The target is acylphosphatase from Negativicutes.

Target sequence: MADLVRYFGTATGRVQGVGFRMFVQQNALELGITGWVKNMDDGTVTMEVQGTQEAIDRLEEVIRQGNYFIKVQSFGLEVRDVIAMERRFDIRY

Starting binder sequence: ESEEERKRRMLERAYDLFRLSRAFYPELDPEERRFLELIMREFLRAVRRYLNGEISFDSALETADDVAGFLDYYYRYRRR

Folding the sequences together gives this model.
């Protein structure tokens, strides 16, 4: 069984109002990552992501690459405790 | 503002964004179409959740901004 790891993430830049949360959710689901992503009042986007280290490394690459609309200025990850039986990746409001 | 007025405004916003999305859709490339569909799907889901009392008016409007932002970018920089 692959070991699960979990991180809290924060993204800055042009990340609100540009479909970023939906972009993160879609890529997370494709990578088998569970967790959540949320717009913050300060203009940042935060998330928690749980999966294999390899999947999370790939998600981080995709996030930093962005697209024409999504321009990530900074992205940081902080380790968190794994949550048992998490099966979804949700957009939180 | 009453809850009836908020519901009318939300539905009006959804119709406006839906009509604009349909107008731009034929001119988008396949990747742009997939991205717009992704954003629209979550926006419409958020509208349903708002109407069902599950999330706030302001929370649902956040997703409208994602749709509007995509369409505005396309209009300004990507239109052919």
């Amino acid at each position: 069984m692959a070991d699960l790891v979990r991180y809290f993430g924060t993204a800055t830049g042009r990340v609100q109002g540009v479909g970023f949360r939906m972009f993160v959710q879609q890529n997370a689901l494709e990578l088998g990552i569970t967790g959540w992503v949320k717009n913050m009042d300060d203009g940042t986007v935060t998330m928690e992501v749980q999966g294999t280290q390899e999947a999370i490394d790939r998600l981080e690459e995709v996030i930093r690459q962005g697209n024409y609309f999504i321009k990530v200025q900074s992205f940081g990850l902080e380790v968190r405790d794994v949550i048992a039986m998490e099966r979804r990746f949700d957009i939180r409001y | 503002e009453s809850e009836e007025e908020r519901k009318r405004r939300m539905l009006e916003r959804a119709y406006d964004l839906f009509r604009l999305s349909r107008a731009f859709y034929p001119e988008l490339d396949p990747e742009e179409r997939r991205f717009l569909e992704l954003i629209m799907r979550e926006f419409l889901r958020a509208v349903r959740r708002y109407l069902n009392g599950e999330i706030s008016f302001d929370s649902a409007l956040e997703t409208a901004d994602d749709v509007a932002g995509f369409l505005d970018y396309y209009y300004r920089y990507r239109r052919r």

Every structure and outcome described here is a model's prediction, and none comes from an experiment.

What does D58N, in the binder's third helix, do to the starting design?

Prediction: Affinity is essentially unchanged. Neither aspartate nor asparagine makes a steady contact with the target, which may be why the charge matters little. The starting design remains the running best.

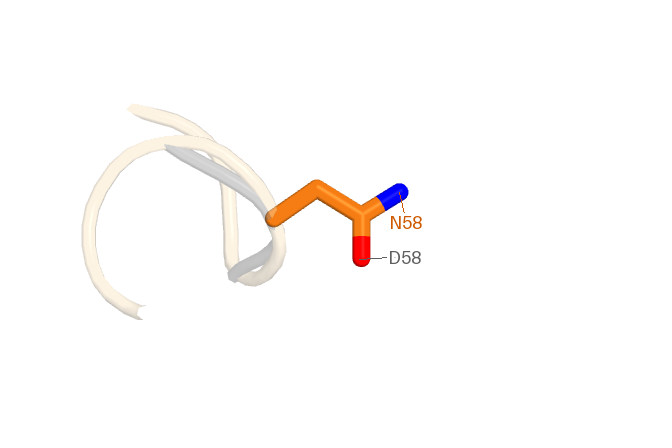
D58N, with no target residue near enough to draw; close-ups show old side chains in gray, new ones in orange and target residues in blue. Throughout, dashed lines are the polar contacts of just the one model drawn; only those that persist from model to model count as bonds in the text.

What about Y73L, farther along that helix?

Prediction: Affinity increases. The tyrosine rests against target Y68 and F69. Leucine keeps F69 and reaches target R14 and V18, while binder Y77 takes over packing on Y68 and adds a backbone hydrogen bond to it. The smaller, nonpolar side chain may fit this patch more closely. Y73L joins the running best.

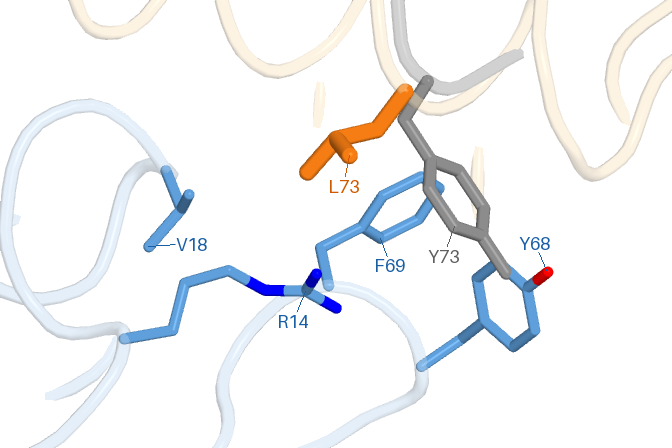
Y73L with target R14, V18, Y68 and F69.

How does F35Y, in the second helix, compare?

Prediction: The candidate's affinity decreases. Phenylalanine nestles among target G19, F23, F69 and I70. Tyrosine hydrogen-bonds to the backbone of target V18 and G19 and touches N67, but loses I70. The binder also loses R34's salt bridge to target E30 and Y77's hydrogen bond. Accommodating the hydroxyl perhaps costs more than it returns, and F35 stays.

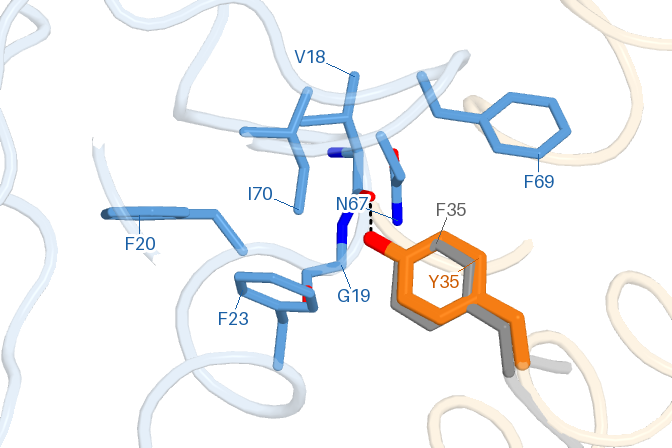
F35Y with target V18, G19, F23, N67, F69 and I70.

What happens with S59A and Y77K together, both in the third helix?

Prediction: Affinity increases over the running best. Alanine lies against target Y93, as serine did. Lysine still packs on target Y68 but lacks the backbone hydrogen bond, and binder R78 leaves Y68. These contacts do not explain the gain. Alanine's preference for helices might contribute, but neither substitution can be credited alone. Both are carried forward.

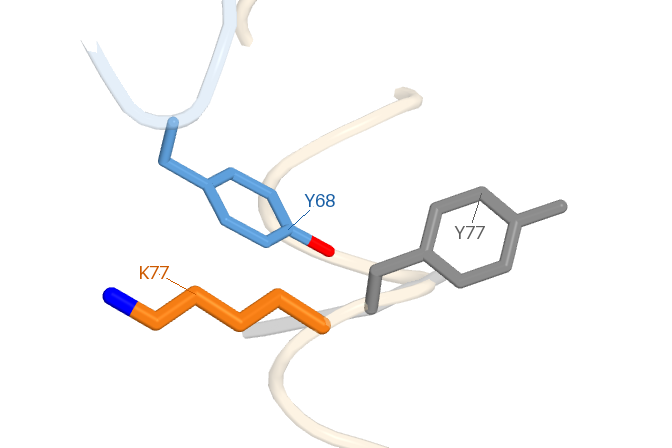
Y77K with target Y68.

Suppose A46E in the second helix accompanies E62D in the third?

Prediction: Affinity decreases sharply, and the binder cannot be placed reliably. In the running best, A46 grazes target Y93 and E62 forms a salt bridge with target R21. A larger, charged residue at 46 could crowd the interface, or the shorter acid at 62 could sit poorly. Neither is kept.

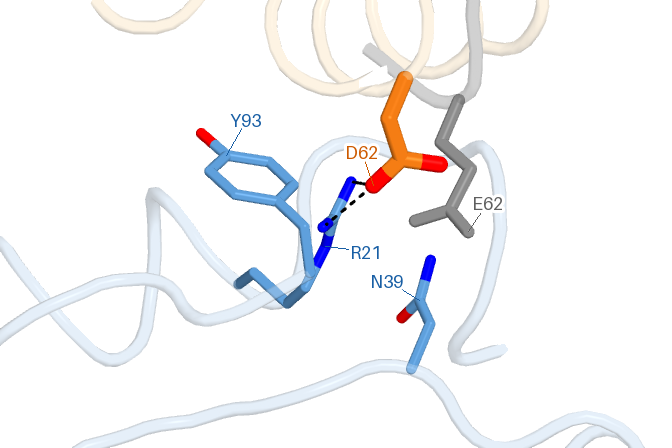
E62D with target R21, N39 and Y93.

What follows from E42Y, in the second helix?

Prediction: Affinity decreases. Like glutamate, tyrosine packs against target M22 and I91 and hydrogen-bonds to Y93. Elsewhere, binder D66 loses its hydrogen bond to the target G17 backbone and the R34 salt bridge opens. The bulky ring may shift the binder, a cost apparently not offset by binder E62 packing on target R21 or binder R45 escaping the like charge of target R88. E42 stays.

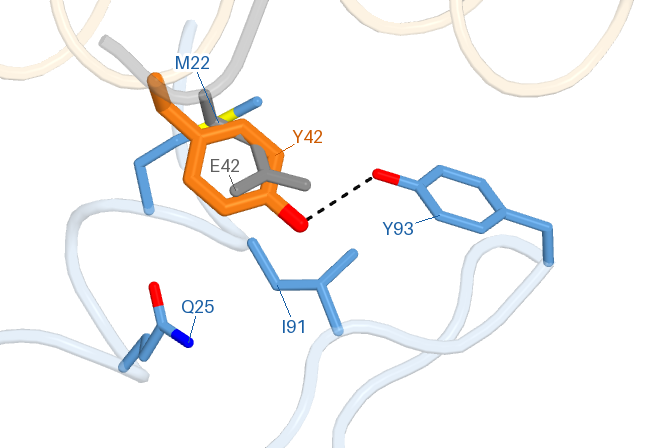
E42Y with target M22, Q25, I91 and Y93.

How does the third helix respond to Y74R?

Prediction: Affinity holds about level. Tyrosine only brushes target F69, whereas arginine packs against it. Binder R34 loses its salt bridge to target E30, so either the effects cancel or both are minor. The running best stands.

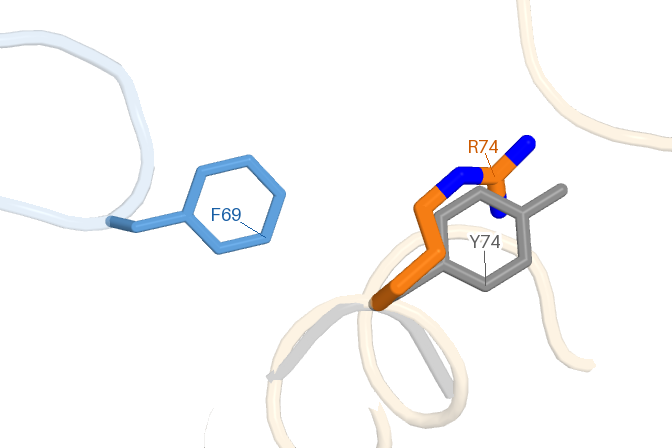
Y74R with target F69.

And if position 42 takes leucine, in E42L?

Prediction: There is a large decrease in affinity, with no dependable model of the complex. Leucine might suit target M22 and I91, but it cannot hydrogen-bond to Y93. Since tyrosine keeps that bond and still falls short, the site seems to need both a polar tip and the right shape. Glutamate is retained.

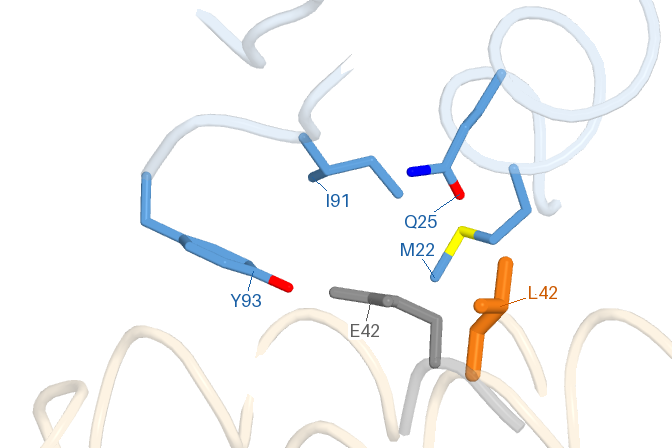
E42L with target M22, Q25, I91 and Y93.

What do A59E and E62Q do as a pair?

Prediction: Together they decrease affinity. Glutamate at 59 still touches target Y93, but brings bulk and charge. Glutamine at 62 turns the salt bridge with target R21 into a hydrogen bond, and the R34 salt bridge disappears. This candidate alone cannot separate the causes, and it is set aside.

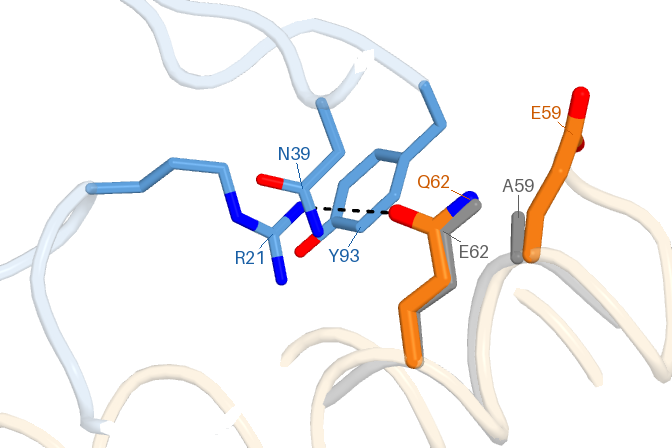
A59E and E62Q with target R21, N39 and Y93.

Where do the neighboring substitutions R34L and F35L lead?

Prediction: Affinity decreases steeply. L34 has no steady partner in place of target E30. L35 merely skims target N67 and F69, giving up the ring's packing among G19, F23, F69 and I70, although binder Y74 now settles on F69. Underfilling that hydrophobic site is a plausible cause, but the substitutions are not tested separately. Both are dropped.

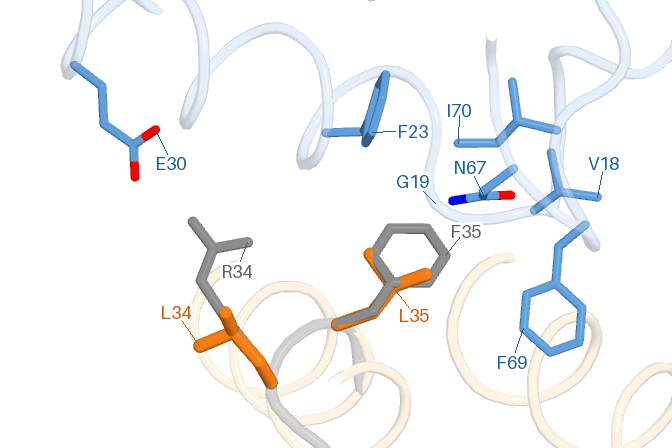
R34L and F35L with target G19, F23, E30, N67, F69 and I70.

What of I39Y with F70L, one in each contacting helix?

Prediction: A large decrease in affinity follows, and the binder's placement becomes uncertain. In the running best, I39 lies against target G19 and F70 against target F69. Tyrosine may be too large for the close approach to glycine, while leucine removes an aromatic partner for F69. Either could matter, and neither is adopted.

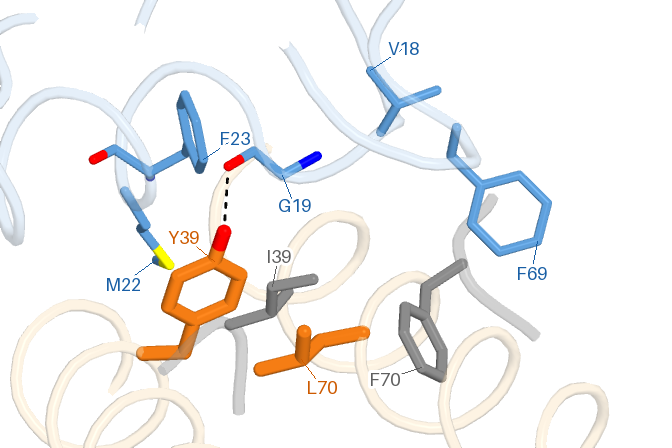
I39Y and F70L with target V18, G19, M22, F23 and F69.

How does a candidate with D66V and K77S fare?

Prediction: Its affinity decreases greatly. D66 hydrogen-bonds to the backbone of target G17, V18 and G19, forms a salt bridge with R21 and packs on M22. Valine only touches G17. Serine at 77 lets go of target Y68, and binder E32, R34 and I39 lose contacts too. A carboxylate suits a loop presenting backbone NH groups beside an arginine, so D66V is the likelier cause, though it is not isolated. The running best is unchanged.

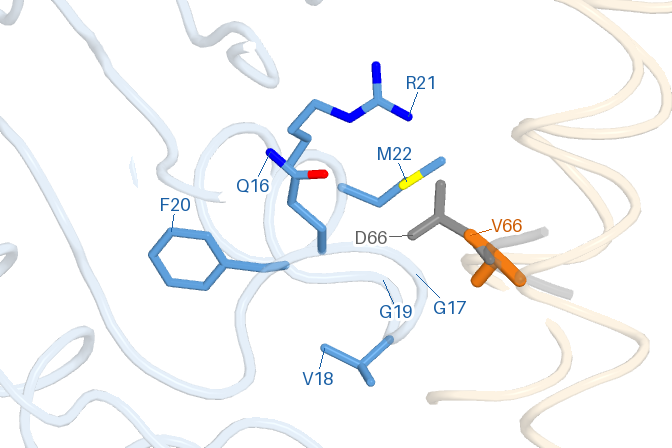
D66V with target G17, V18, G19, R21 and M22.

What is the effect of R34N with I39M?

Prediction: Again affinity decreases substantially. Asparagine makes no steady contact with target E30. Methionine still meets target G19, but binder F35 comes away from target F23. The longer side chain may disturb the neighboring packing, though the lost charge at 34 could also contribute. Neither is carried forward.

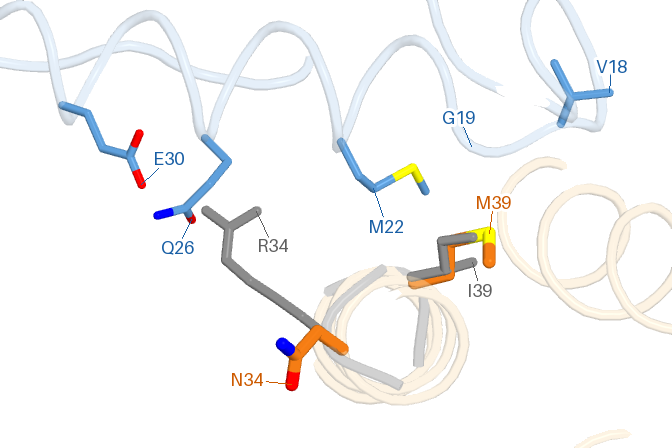
R34N and I39M with target V18, G19, M22, Q26 and E30.

What does R80Q do at the binder's C-terminus?

Prediction: Affinity barely moves. Neither residue engages the target steadily, so this tail position seems to matter little. R80 stays.

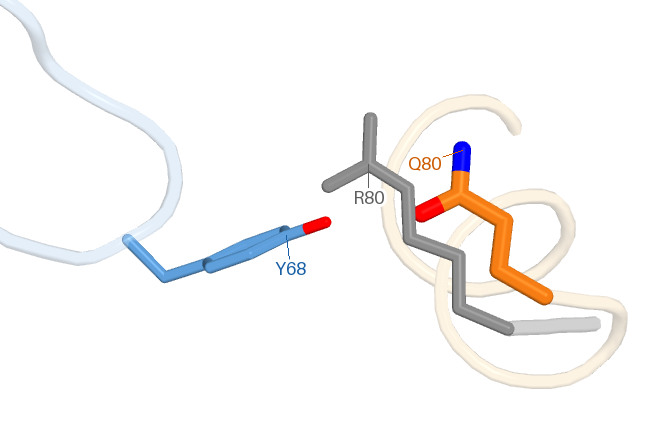
R80Q with target Y68.

And when E62Q accompanies R80Q?

Prediction: Affinity stays much the same. Q80 remains free, and Q62 hydrogen-bonds to target R21 in place of the salt bridge. Position 62 therefore seems not to need a charge, which points to A59E, alone or in combination, as the source of the earlier decrease. The running best is retained.

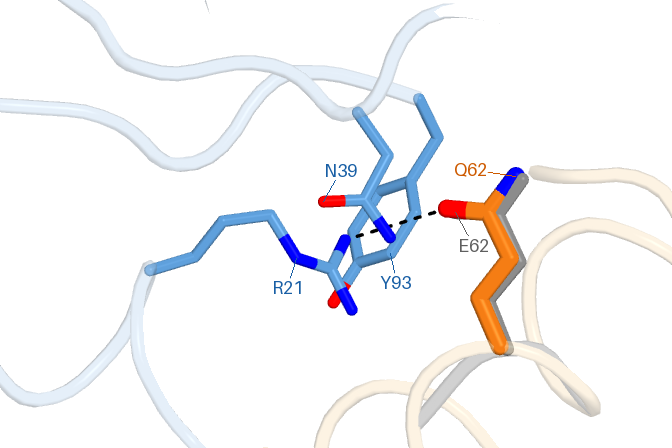
E62Q with target R21, N39 and Y93.

What happens with E42D and E62A?

Prediction: Affinity decreases markedly, and no trustworthy bound arrangement emerges. Aspartate keeps the charge at 42 but may be too short to reach target Y93 across M22 and I91. Alanine at 62 cannot hydrogen-bond to target R21. Their separate effects are unknown, and both are discarded.

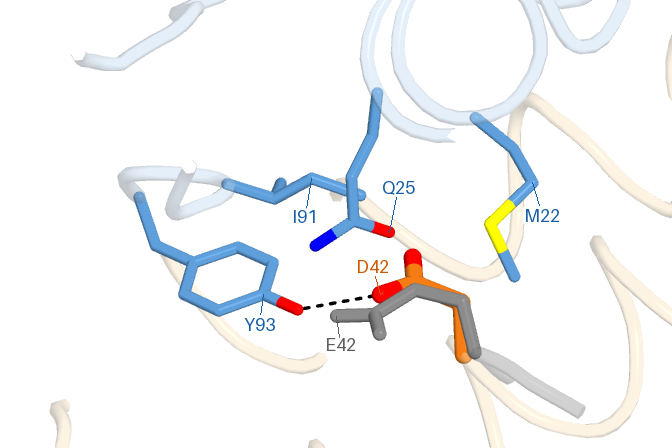
E42D with target M22, Q25, I91 and Y93.

The best design overall carries S59A, Y73L and Y77K, with a confidently modelled interface and higher predicted affinity than the start.

Final binder sequence: ESEEERKRRMLERAYDLFRLSRAFYPELDPEERRFLELIMREFLRAVRRYLNGEISFDAALETADDVAGFLDLYYRKRRR

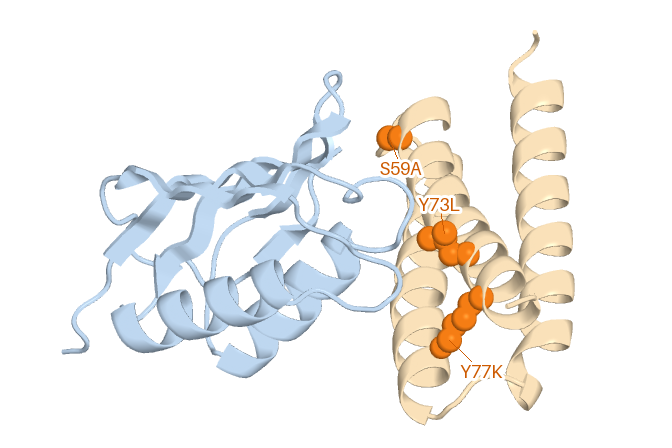
The final complex, with the target in pale blue, the binder in pale orange and side chains that differ from the start as orange spheres.

What, then, does this target want from a binder? The predictions favor aspartate at binder position 66, facing the target's G17–G19 backbone and R21, and glutamate at 42, lying across target M22 and I91 to reach Y93. Position 62 appears to need a polar side chain long enough to meet target R21, either glutamate or glutamine.

Around these polar contacts, the predictions favor well-fitted hydrophobic packing: phenylalanine at 35 among target G19, F23, F69 and I70, and leucine at 73 against target R14 and F69. Binder I39, F70 and R34 are worth retaining, and A59 with K77 is favored, though the evidence for all of these comes from paired substitutions. Positions 58, 74 and 80 tolerate the changes tried.

The predictions argue against a hydroxyl on the ring at 35, a bulky or purely nonpolar residue at 42 and, less certainly, a large acid at 59 or the loss of the carboxylate at 66. An added hydrogen bond does not guarantee higher predicted affinity when the surrounding contacts suffer.